# Minibinder substitutions against a streptococcal Panacea domain protein

The target is an antitoxin SocA-like Panacea domain-containing protein from Streptococcus.

Target sequence: MNPALFVANYIIEFCADHDMEISNLKLQKILYYVNARSLVELGTPIFSDKIQKWQYGPVIPKVYHEFKEYGAFPLTRDAVRQQIVTLDTTADTFAVNVQDYHSEDIEHTDIIADTVRHLANYDSFELVELTHEHEIWKKDEYQIKNGTRNISYTDEEIREYFRKHEEARIWERAV

Starting binder sequence: MAKAALEELEIAKNSDNEDQKNFAIDLAYDIVGQILDDEDKKELAMFALEAQHSPESFEKFEKLTKKYLEENQ

The two are predicted to dock like this:
Amino acid sequence: MNPALFVANYIIEFCADHDMEISNLKLQKILYYVNARSLVELGTPIFSDKIQKWQYGPVIPKVYHEFKEYGAFPLTRDAVRQQIVTLDTTADTFAVNVQDYHSEDIEHTDIIADTVRHLANYDSFELVELTHEHEIWKKDEYQIKNGTRNISYTDEEIREYFRKHEEARIWERAV
Amino acid sequence: MAKAALEELEIAKNSDNEDQKNFAIDLAYDIVGQILDDEDKKELAMFALEAQHSPESFEKFEKLTKKYLEENQ
Repeated sequence: MNPALFVANYIIEFCADHDMEISNLKLQKILYYVNARSLVELGTPIFSDKIQKWQYGPVIPKVYHEFKEYGAFPLTRDAVRQQIVTLDTTADTFAVNVQDYHSEDIEHTDIIADTVRHLANYDSFELVELTHEHEIWKKDEYQIKNGTRNISYTDEEIREYFRKHEEARIWERAV
Repeated sequence: MAKAALEELEIAKNSDNEDQKNFAIDLAYDIVGQILDDEDKKELAMFALEAQHSPESFEKFEKLTKKYLEENQ
């Protein structure tokens, strides 16, 4: 399963190749919708990371913090993060794992590309408002607004919500 | 839309959550920047980047945001 940061890398590269602008804010929403589409159409998540419920909708914290230095500036190809370094603490000794980004390892790129094209016409605030209408965010709204942290979507709640609510599948709307 | 940017900044001003505050700053910039020419957008972007570092810098960004909204309405 690819980490979300490497799926994000792919999206950044795709946007650069097709003259589409993408900010960190919009990237978070695109990742959410790409993963929702994968859950509905393929029955599997497209990345391993959990998506959290923030005041401004879905966010993947590791991805958000990686690109935070750009603020709202467009992410260009030089933003791509070539490696992920992790500490493996499950063994008797600590191990350092390095995972390299290879764009050819990204699966279901047809789904990713089509979703990005559909969402290109939405601005970030519009996507925030749309995600606030989703019951799977709204049911936790009180806790989110009162500062409760680390509230995550589950894969099942995303899959079931988008299965039942075809109107939420904005990647199916005409462009 | 323009009012949405100012509302988000007012909420962020009092937030204890730096991630939410930074997201709100960037979101306000994204909204207002859409109505600005390239030079004004670049100016606002620099203030947005600085706004996360102090209440004083946040106030400067908020004032510039309000100024641009008034000038373009």

All structures and binding effects here are computed predictions, plausible estimates rather than measurements.

## The edges of the interface

In round 1, Glu8Met with Asp30Leu is predicted to hinder binding. In the starting design, Glu8 on the binder's first helix lies against target Tyr56 and hydrogen-bonds to it, while Asp30 on the second helix grazes target Ser124. The variant cannot be placed reliably on the target. Both substitutions replace a carboxylate with a hydrophobic group, which may suit these hydroxyl-bearing partners poorly, but their effects are not separated.

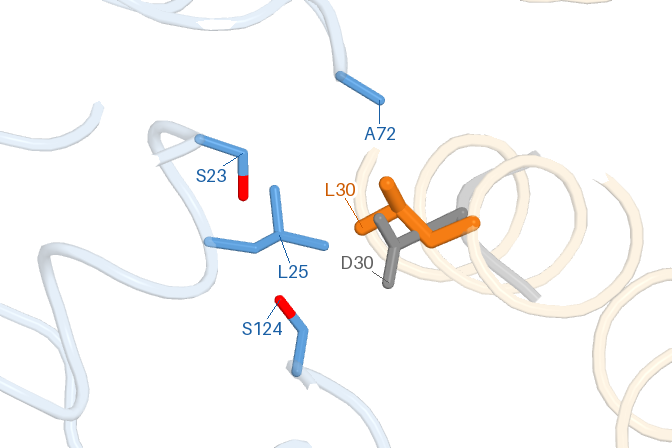
Asp30Leu with target Ser23, Leu25, Ala72 and Ser124; in the close-ups, the old side chain is gray, the new one orange and the target's residues blue. These views use one predicted model apiece and draw its polar contacts as dashes; the text counts only contacts that most of the models share.

Judged against the working design, still the starting sequence, Gln34Met in round 2 confers greatly diminished predicted binding. Gln34, on the second helix, rests against target Asp123, and with methionine the docking becomes uncertain. Methionine is similar in length but lacks the amide, so the likely problem is a nonpolar side chain beside a charged carboxylate.

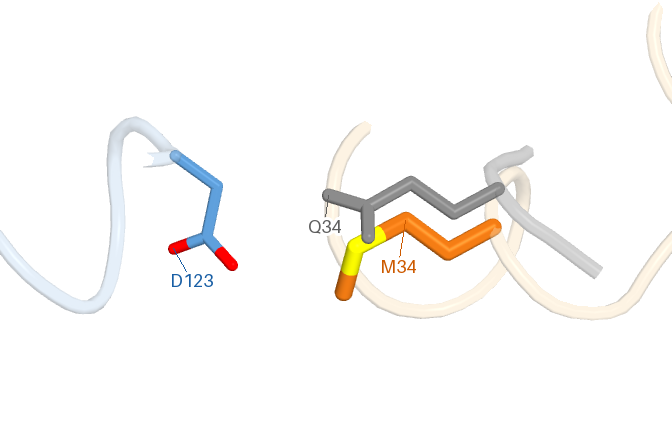
Gln34Met beside target Asp123.

Round 3 combines Asn22Tyr, Leu27Tyr and Tyr29Arg on the second helix, and leaves the modelled interaction about as strong as before. Asn22 only brushes target Tyr64, whereas Tyr22 lies against Tyr64, Lys68 and Gly71 and hydrogen-bonds to Asn24 and the Gly71 backbone. Leu27 touches target Leu25, Tyr56, Ser124 and Phe125, but Tyr27 keeps only Phe125. Arg29 preserves the contact with target Ala72.

Elsewhere, binder Glu18 gains a salt bridge to target Lys68, and binder Asp19 trades its hydrogen bond with His65 for one with Tyr64. Binder Ala4 and Gln20 lose touch with target Phe125 and Gln55, respectively. Gains and losses may cancel, and the substitutions are not retained.

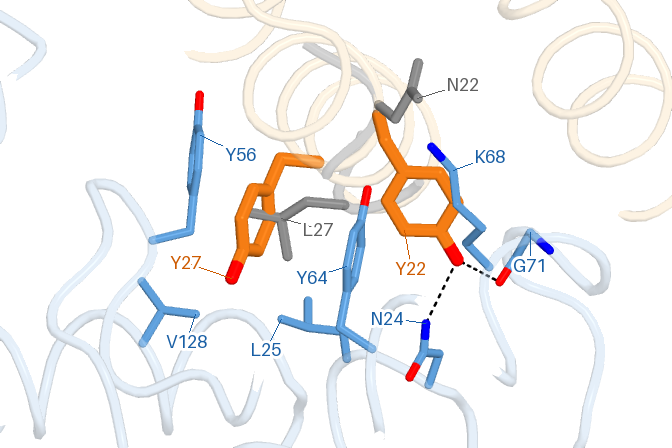
Leu27Tyr and Asn22Tyr among target Asn24, Leu25, Tyr56, Tyr64, Lys68 and Gly71.

With Gln34Asn in round 4, predicted affinity holds roughly steady. The shorter side chain only just reaches target Asp123, yet it is tolerated where methionine is not. This suggests that polarity matters more here than close packing. The working design keeps Gln34.

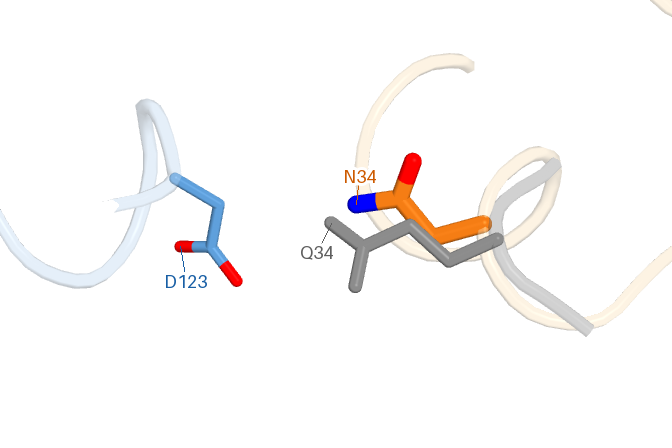
Gln34Asn beside target Asp123.

Round 5 pairs Glu8Tyr with Leu49Tyr, which is expected to hinder binding. Glu8 is a hydrogen-bonding partner of target Tyr56, and Leu49, on the third helix, lies against target Phe73. Tyrosines could in principle stack on those rings, but no dependable arrangement emerges. Either new ring may be too bulky for its site.

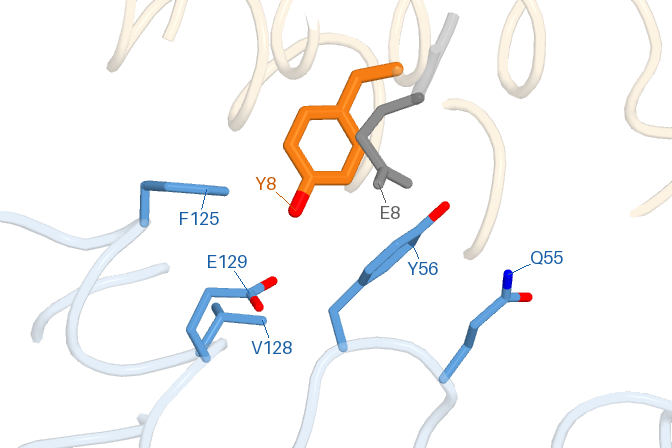
Glu8Tyr near target Gln55, Tyr56 and Phe125.

Relative to the working design, Gln34Ala with Gln52Glu in round 6 gives much poorer computed binding, and the binder's placement is unresolved. Alanine removes the amide next to target Asp123, while Gln52, on the third helix, has no lasting target contact to lose. The result fits a need for polarity at position 34, although the added charge at 52 may contribute.

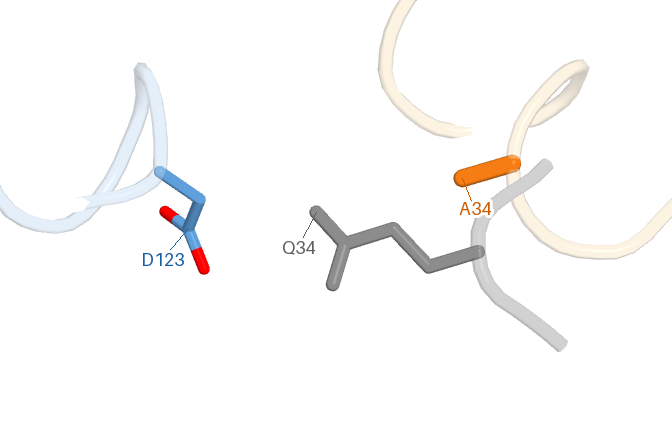
Gln34Ala beside target Asp123.

## The surface around target Trp54 and Tyr56

In round 7, Phe23Leu with Ala24Gln weakens the predicted interaction. Binder Phe23, in the middle of the second helix, contacts target Leu25, Trp54, Tyr56, Val59 and Tyr64, and its neighbour Ala24 sits against Tyr56. The variant yields no trustworthy complex. Leucine may match this site poorly, or glutamine may crowd a space that fits alanine's methyl group.

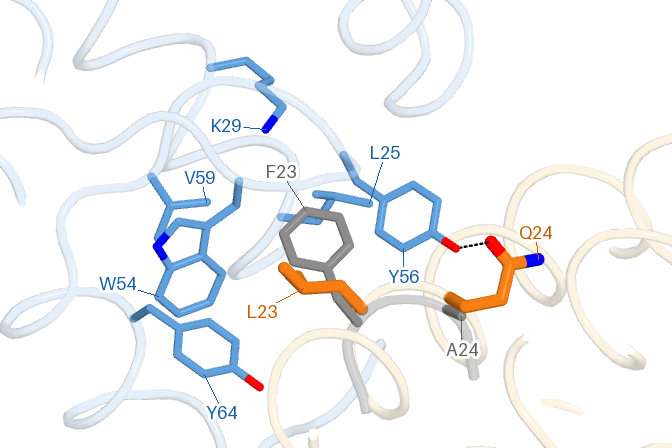
Phe23Leu and Ala24Gln with target Leu25, Trp54, Tyr56, Val59 and Tyr64.

As a result of Glu8Ala and Asp19Glu in round 8, predicted affinity decreases sharply. Alanine cannot reproduce the hydrogen bond from Glu8 to target Tyr56. Asp19, early in the second helix, lies against target Trp54 and hydrogen-bonds to His65; glutamate keeps the charge but extends it by a methylene group. Two polar contacts are thus put at risk, and the model settles on no clear binding mode.

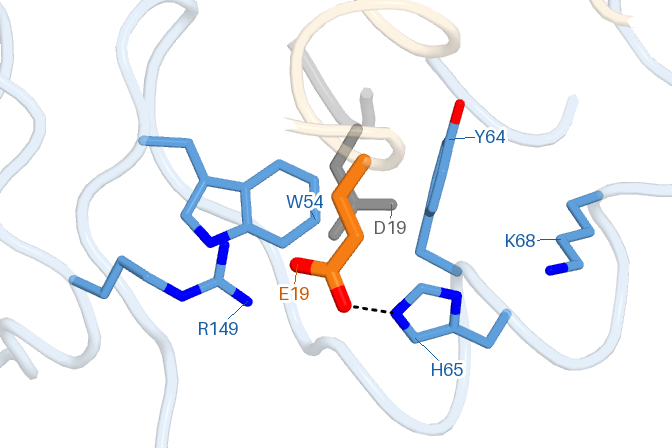
Asp19Glu near target Trp54, Tyr64, His65 and Lys68.

Round 9 combines Asp19Glu with Asp38Ser and Thr65Ala, a set computed to hinder binding. Binder Asp38 and Thr65, on the third and fourth helices, make no consistent contact with the target. The docking is again uncertain, and suspicion falls on the longer reach of Glu19 beside target Trp54 and His65. Indirect effects on the binder's fold remain possible.

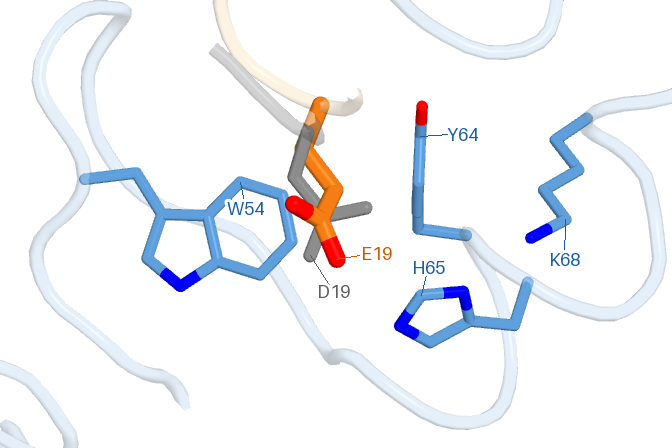
Asp19Glu with target Trp54, Tyr64, His65 and Lys68.

Compared with the working design, Asp19Leu, Phe23Ile and Leu27Ala in round 10 confer far weaker predicted binding. These positions occupy successive turns on one face of the second helix. Leu19 cannot hydrogen-bond to target His65, Ile23 puts a branched chain beside Trp54 and Tyr56, and Ala27 offers little to Leu25 and Phe125. With no reliable complex to inspect, the loss cannot be apportioned.

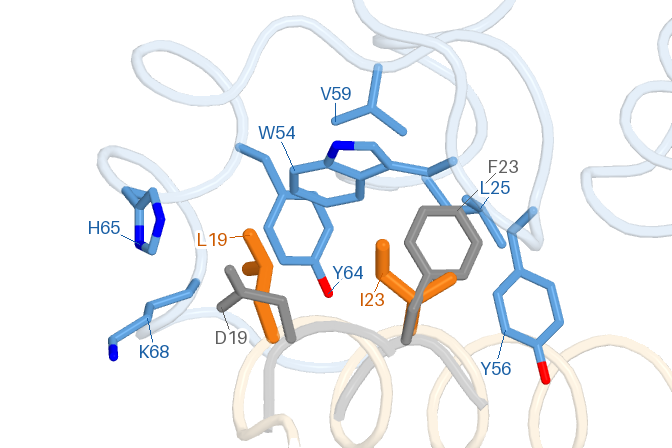
Phe23Ile and Asp19Leu among target Leu25, Trp54, Tyr56, Tyr64, His65 and Lys68.

In round 11, Asp19Glu with His53Phe greatly weakens the modelled interaction, and the binder's position is poorly defined. Binder His53, on the third helix, has no persistent partner on the target. Glu19 has now accompanied a decline in three different combinations, which suggests that the site by target Trp54 and His65 prefers aspartate's shorter reach, though the substitution is never tested alone.

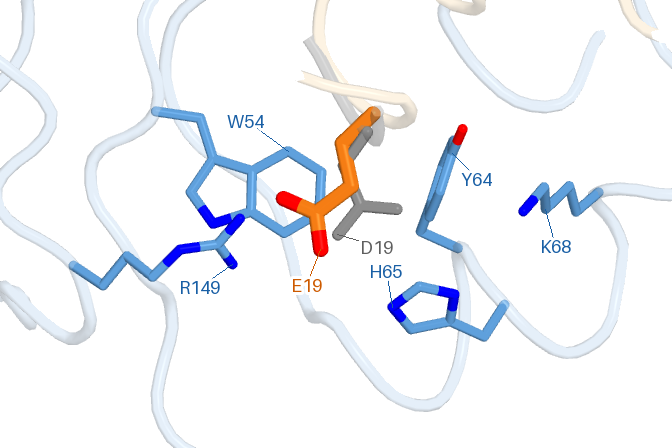
Asp19Glu beside target Trp54, Tyr64, His65, Lys68 and Arg149.

With Phe23Gln in round 12, predicted affinity increases greatly, and this variant becomes the working design. Gln23 keeps the contacts with target Leu25, Trp54, Tyr56 and Tyr64 but gives up Val59. Binder Asp19 gains a salt bridge to target Lys68, while binder Asp26 loses contact with Leu25 and Gly71.

This single substitution shows that the modelled site does not require an aromatic partner. A slender, flexible, polar side chain may let the helix seat better among the target's rings. That is an inference, since the contacts alone do not explain so large a gain.

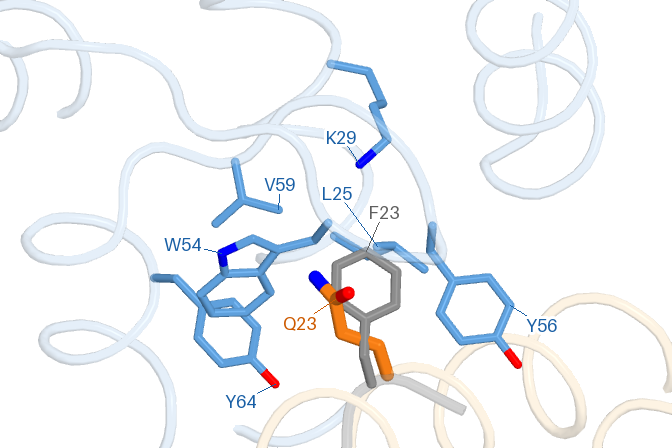
Phe23Gln among target Leu25, Trp54, Tyr56, Val59 and Tyr64.

## The flanking target loops

For this binder, Asn22Ser with Ala45Leu in round 13 is predicted to help binding, and both are carried forward. Ser22, like Asn22, only skims target Tyr64 and Lys68. On the third helix, Ala45 touches target Phe73, whereas Leu45 covers both Ala72 and Phe73.

Binder Asp26 regains target Gly71 and hydrogen-bonds to the Ala72 backbone, and binder Asp19 now packs against His65. Binder Asp30 loses a hydrogen bond to the target Ser124 backbone but also escapes the nearby like charge of Asp123. Fuller coverage of the hydrophobic loop is a plausible cause of the gain, though neither substitution is isolated.

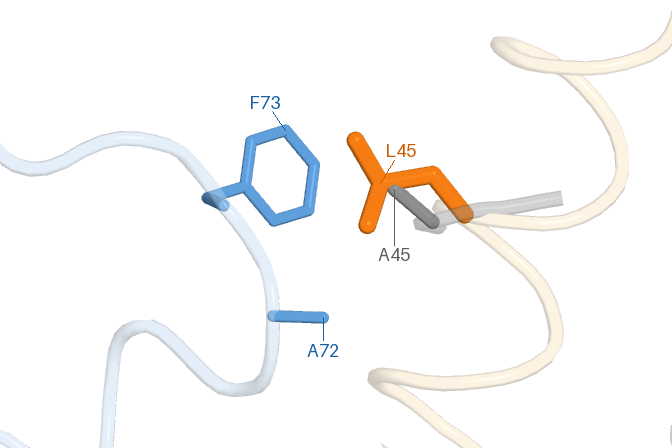
Ala45Leu against target Ala72 and Phe73.

Against the updated working design, Asn17Tyr with Ile31Tyr in round 14 confers diminished predicted binding. Asn17, in a binder loop, grazes target Arg149, and Tyr17 lies more fully against it. On the second helix, Tyr31 touches target Phe125 just as Ile31 does. The contacts do not explain the decline, and the pair is dropped.

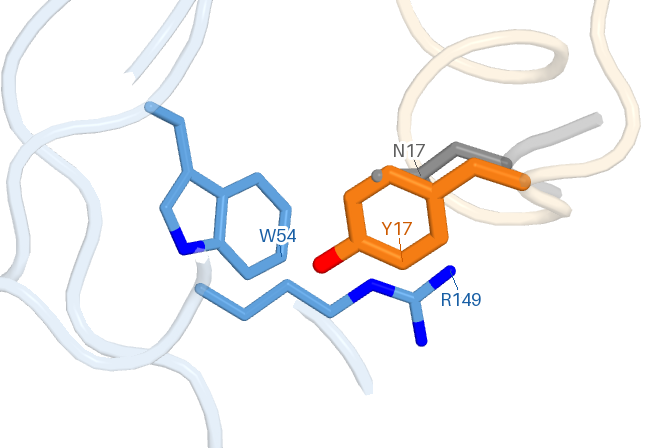
Asn17Tyr with target Trp54 and Arg149.

## The contacts around target Tyr56 and Ser124

In round 15, Glu8Gln, Ile11Thr and Asp30Glu together strengthen the predicted interaction, and all three enter the working design. Gln8 preserves the packing and hydrogen bond with target Tyr56, so that contact does not require a charge. Thr11, also on the first helix, brushes Tyr56 as lightly as Ile11 does.

Where Asp30 hydrogen-bonds to target Ser124, the longer Glu30 bonds to both Ser23 and Ser124. Binder Met46 meanwhile loses contact with target Phe73. The added hydrogen bond is the most visible benefit, but the improvement belongs to the set.

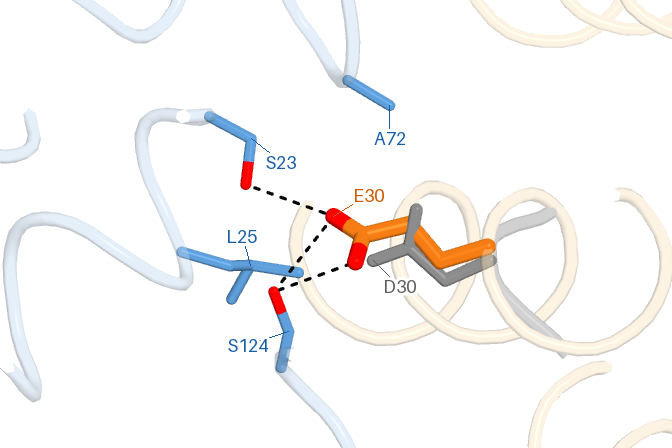
Asp30Glu with target Ser23, Leu25, Ala72 and Ser124.

As a result of Asn17Lys, Gln23Trp and Ala24Val in round 16, expected affinity falls steeply, and the complex cannot be modelled with confidence. Lys17 brings a positive charge near target Arg149. Trp23 puts a large ring where glutamine fits among target Leu25, Trp54, Tyr56 and Tyr64, and Val24 adds branching against Tyr56. Repulsion and crowding are both plausible, and none of the three is kept.

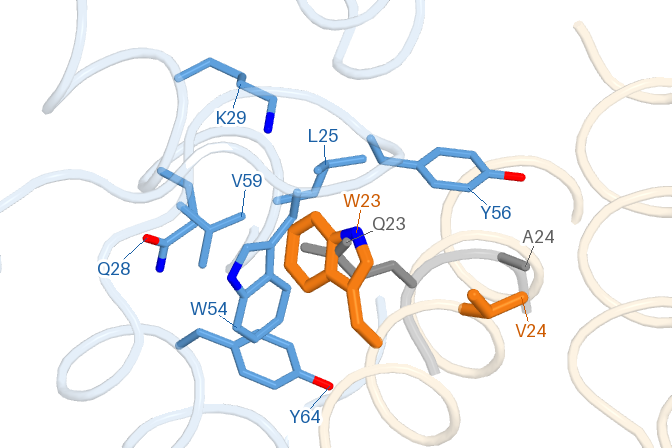
Gln23Trp and Ala24Val among target Leu25, Trp54, Tyr56, Val59 and Tyr64.

## The complete interface

The best design overall is that of round 15, carrying Glu8Gln, Ile11Thr, Asn22Ser, Phe23Gln, Asp30Glu and Ala45Leu. Its interface is modelled with confidence, and its predicted binding is far better than the starting design's.

Final binder sequence: MAKAALEQLETAKNSDNEDQKSQAIDLAYEIVGQILDDEDKKELLMFALEAQHSPESFEKFEKLTKKYLEENQ

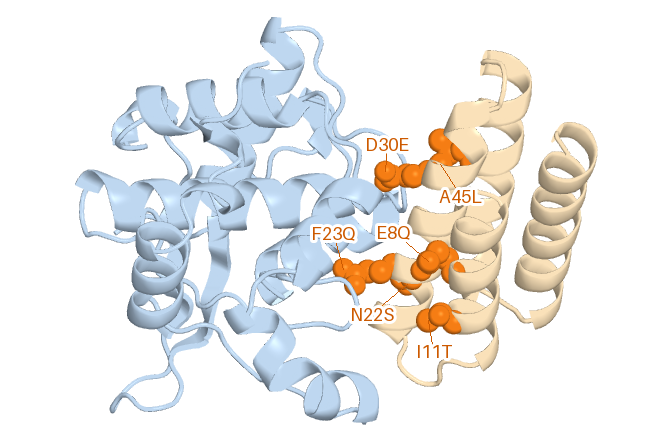
The whole final complex, with the target pale blue, the binder pale orange and side chains that differ from the start as orange spheres.

The predictions favor a binder whose second helix carries most of the interface, with glutamine at position 23 among target Leu25, Trp54, Tyr56 and Tyr64. Around it, they favor Asp19 for target His65 and Lys68, Asp26 for the Ala72 backbone, and Glu30 for Ser23 and Ser124. Amides suit position 8, against target Tyr56, and position 34, where glutamine hydrogen-bonds to Asp123 in the final model.

The favored nonpolar contacts are aliphatic: a small Ala24 against target Tyr56, Leu27 across Leu25, Tyr56 and Phe125, Ile31 on Phe125, and Leu45 over Ala72 and Phe73.

The clearest choices to avoid are phenylalanine at binder position 23 and methionine at 34, each tested alone. On the weaker evidence of combined substitutions, the predictions also disfavor other hydrophobic residues at 23, enlarging 24, replacing Asp19, and methionine, tyrosine or alanine at 8. Extra tyrosines bring no predicted gain in any combination tried, even where they add contacts.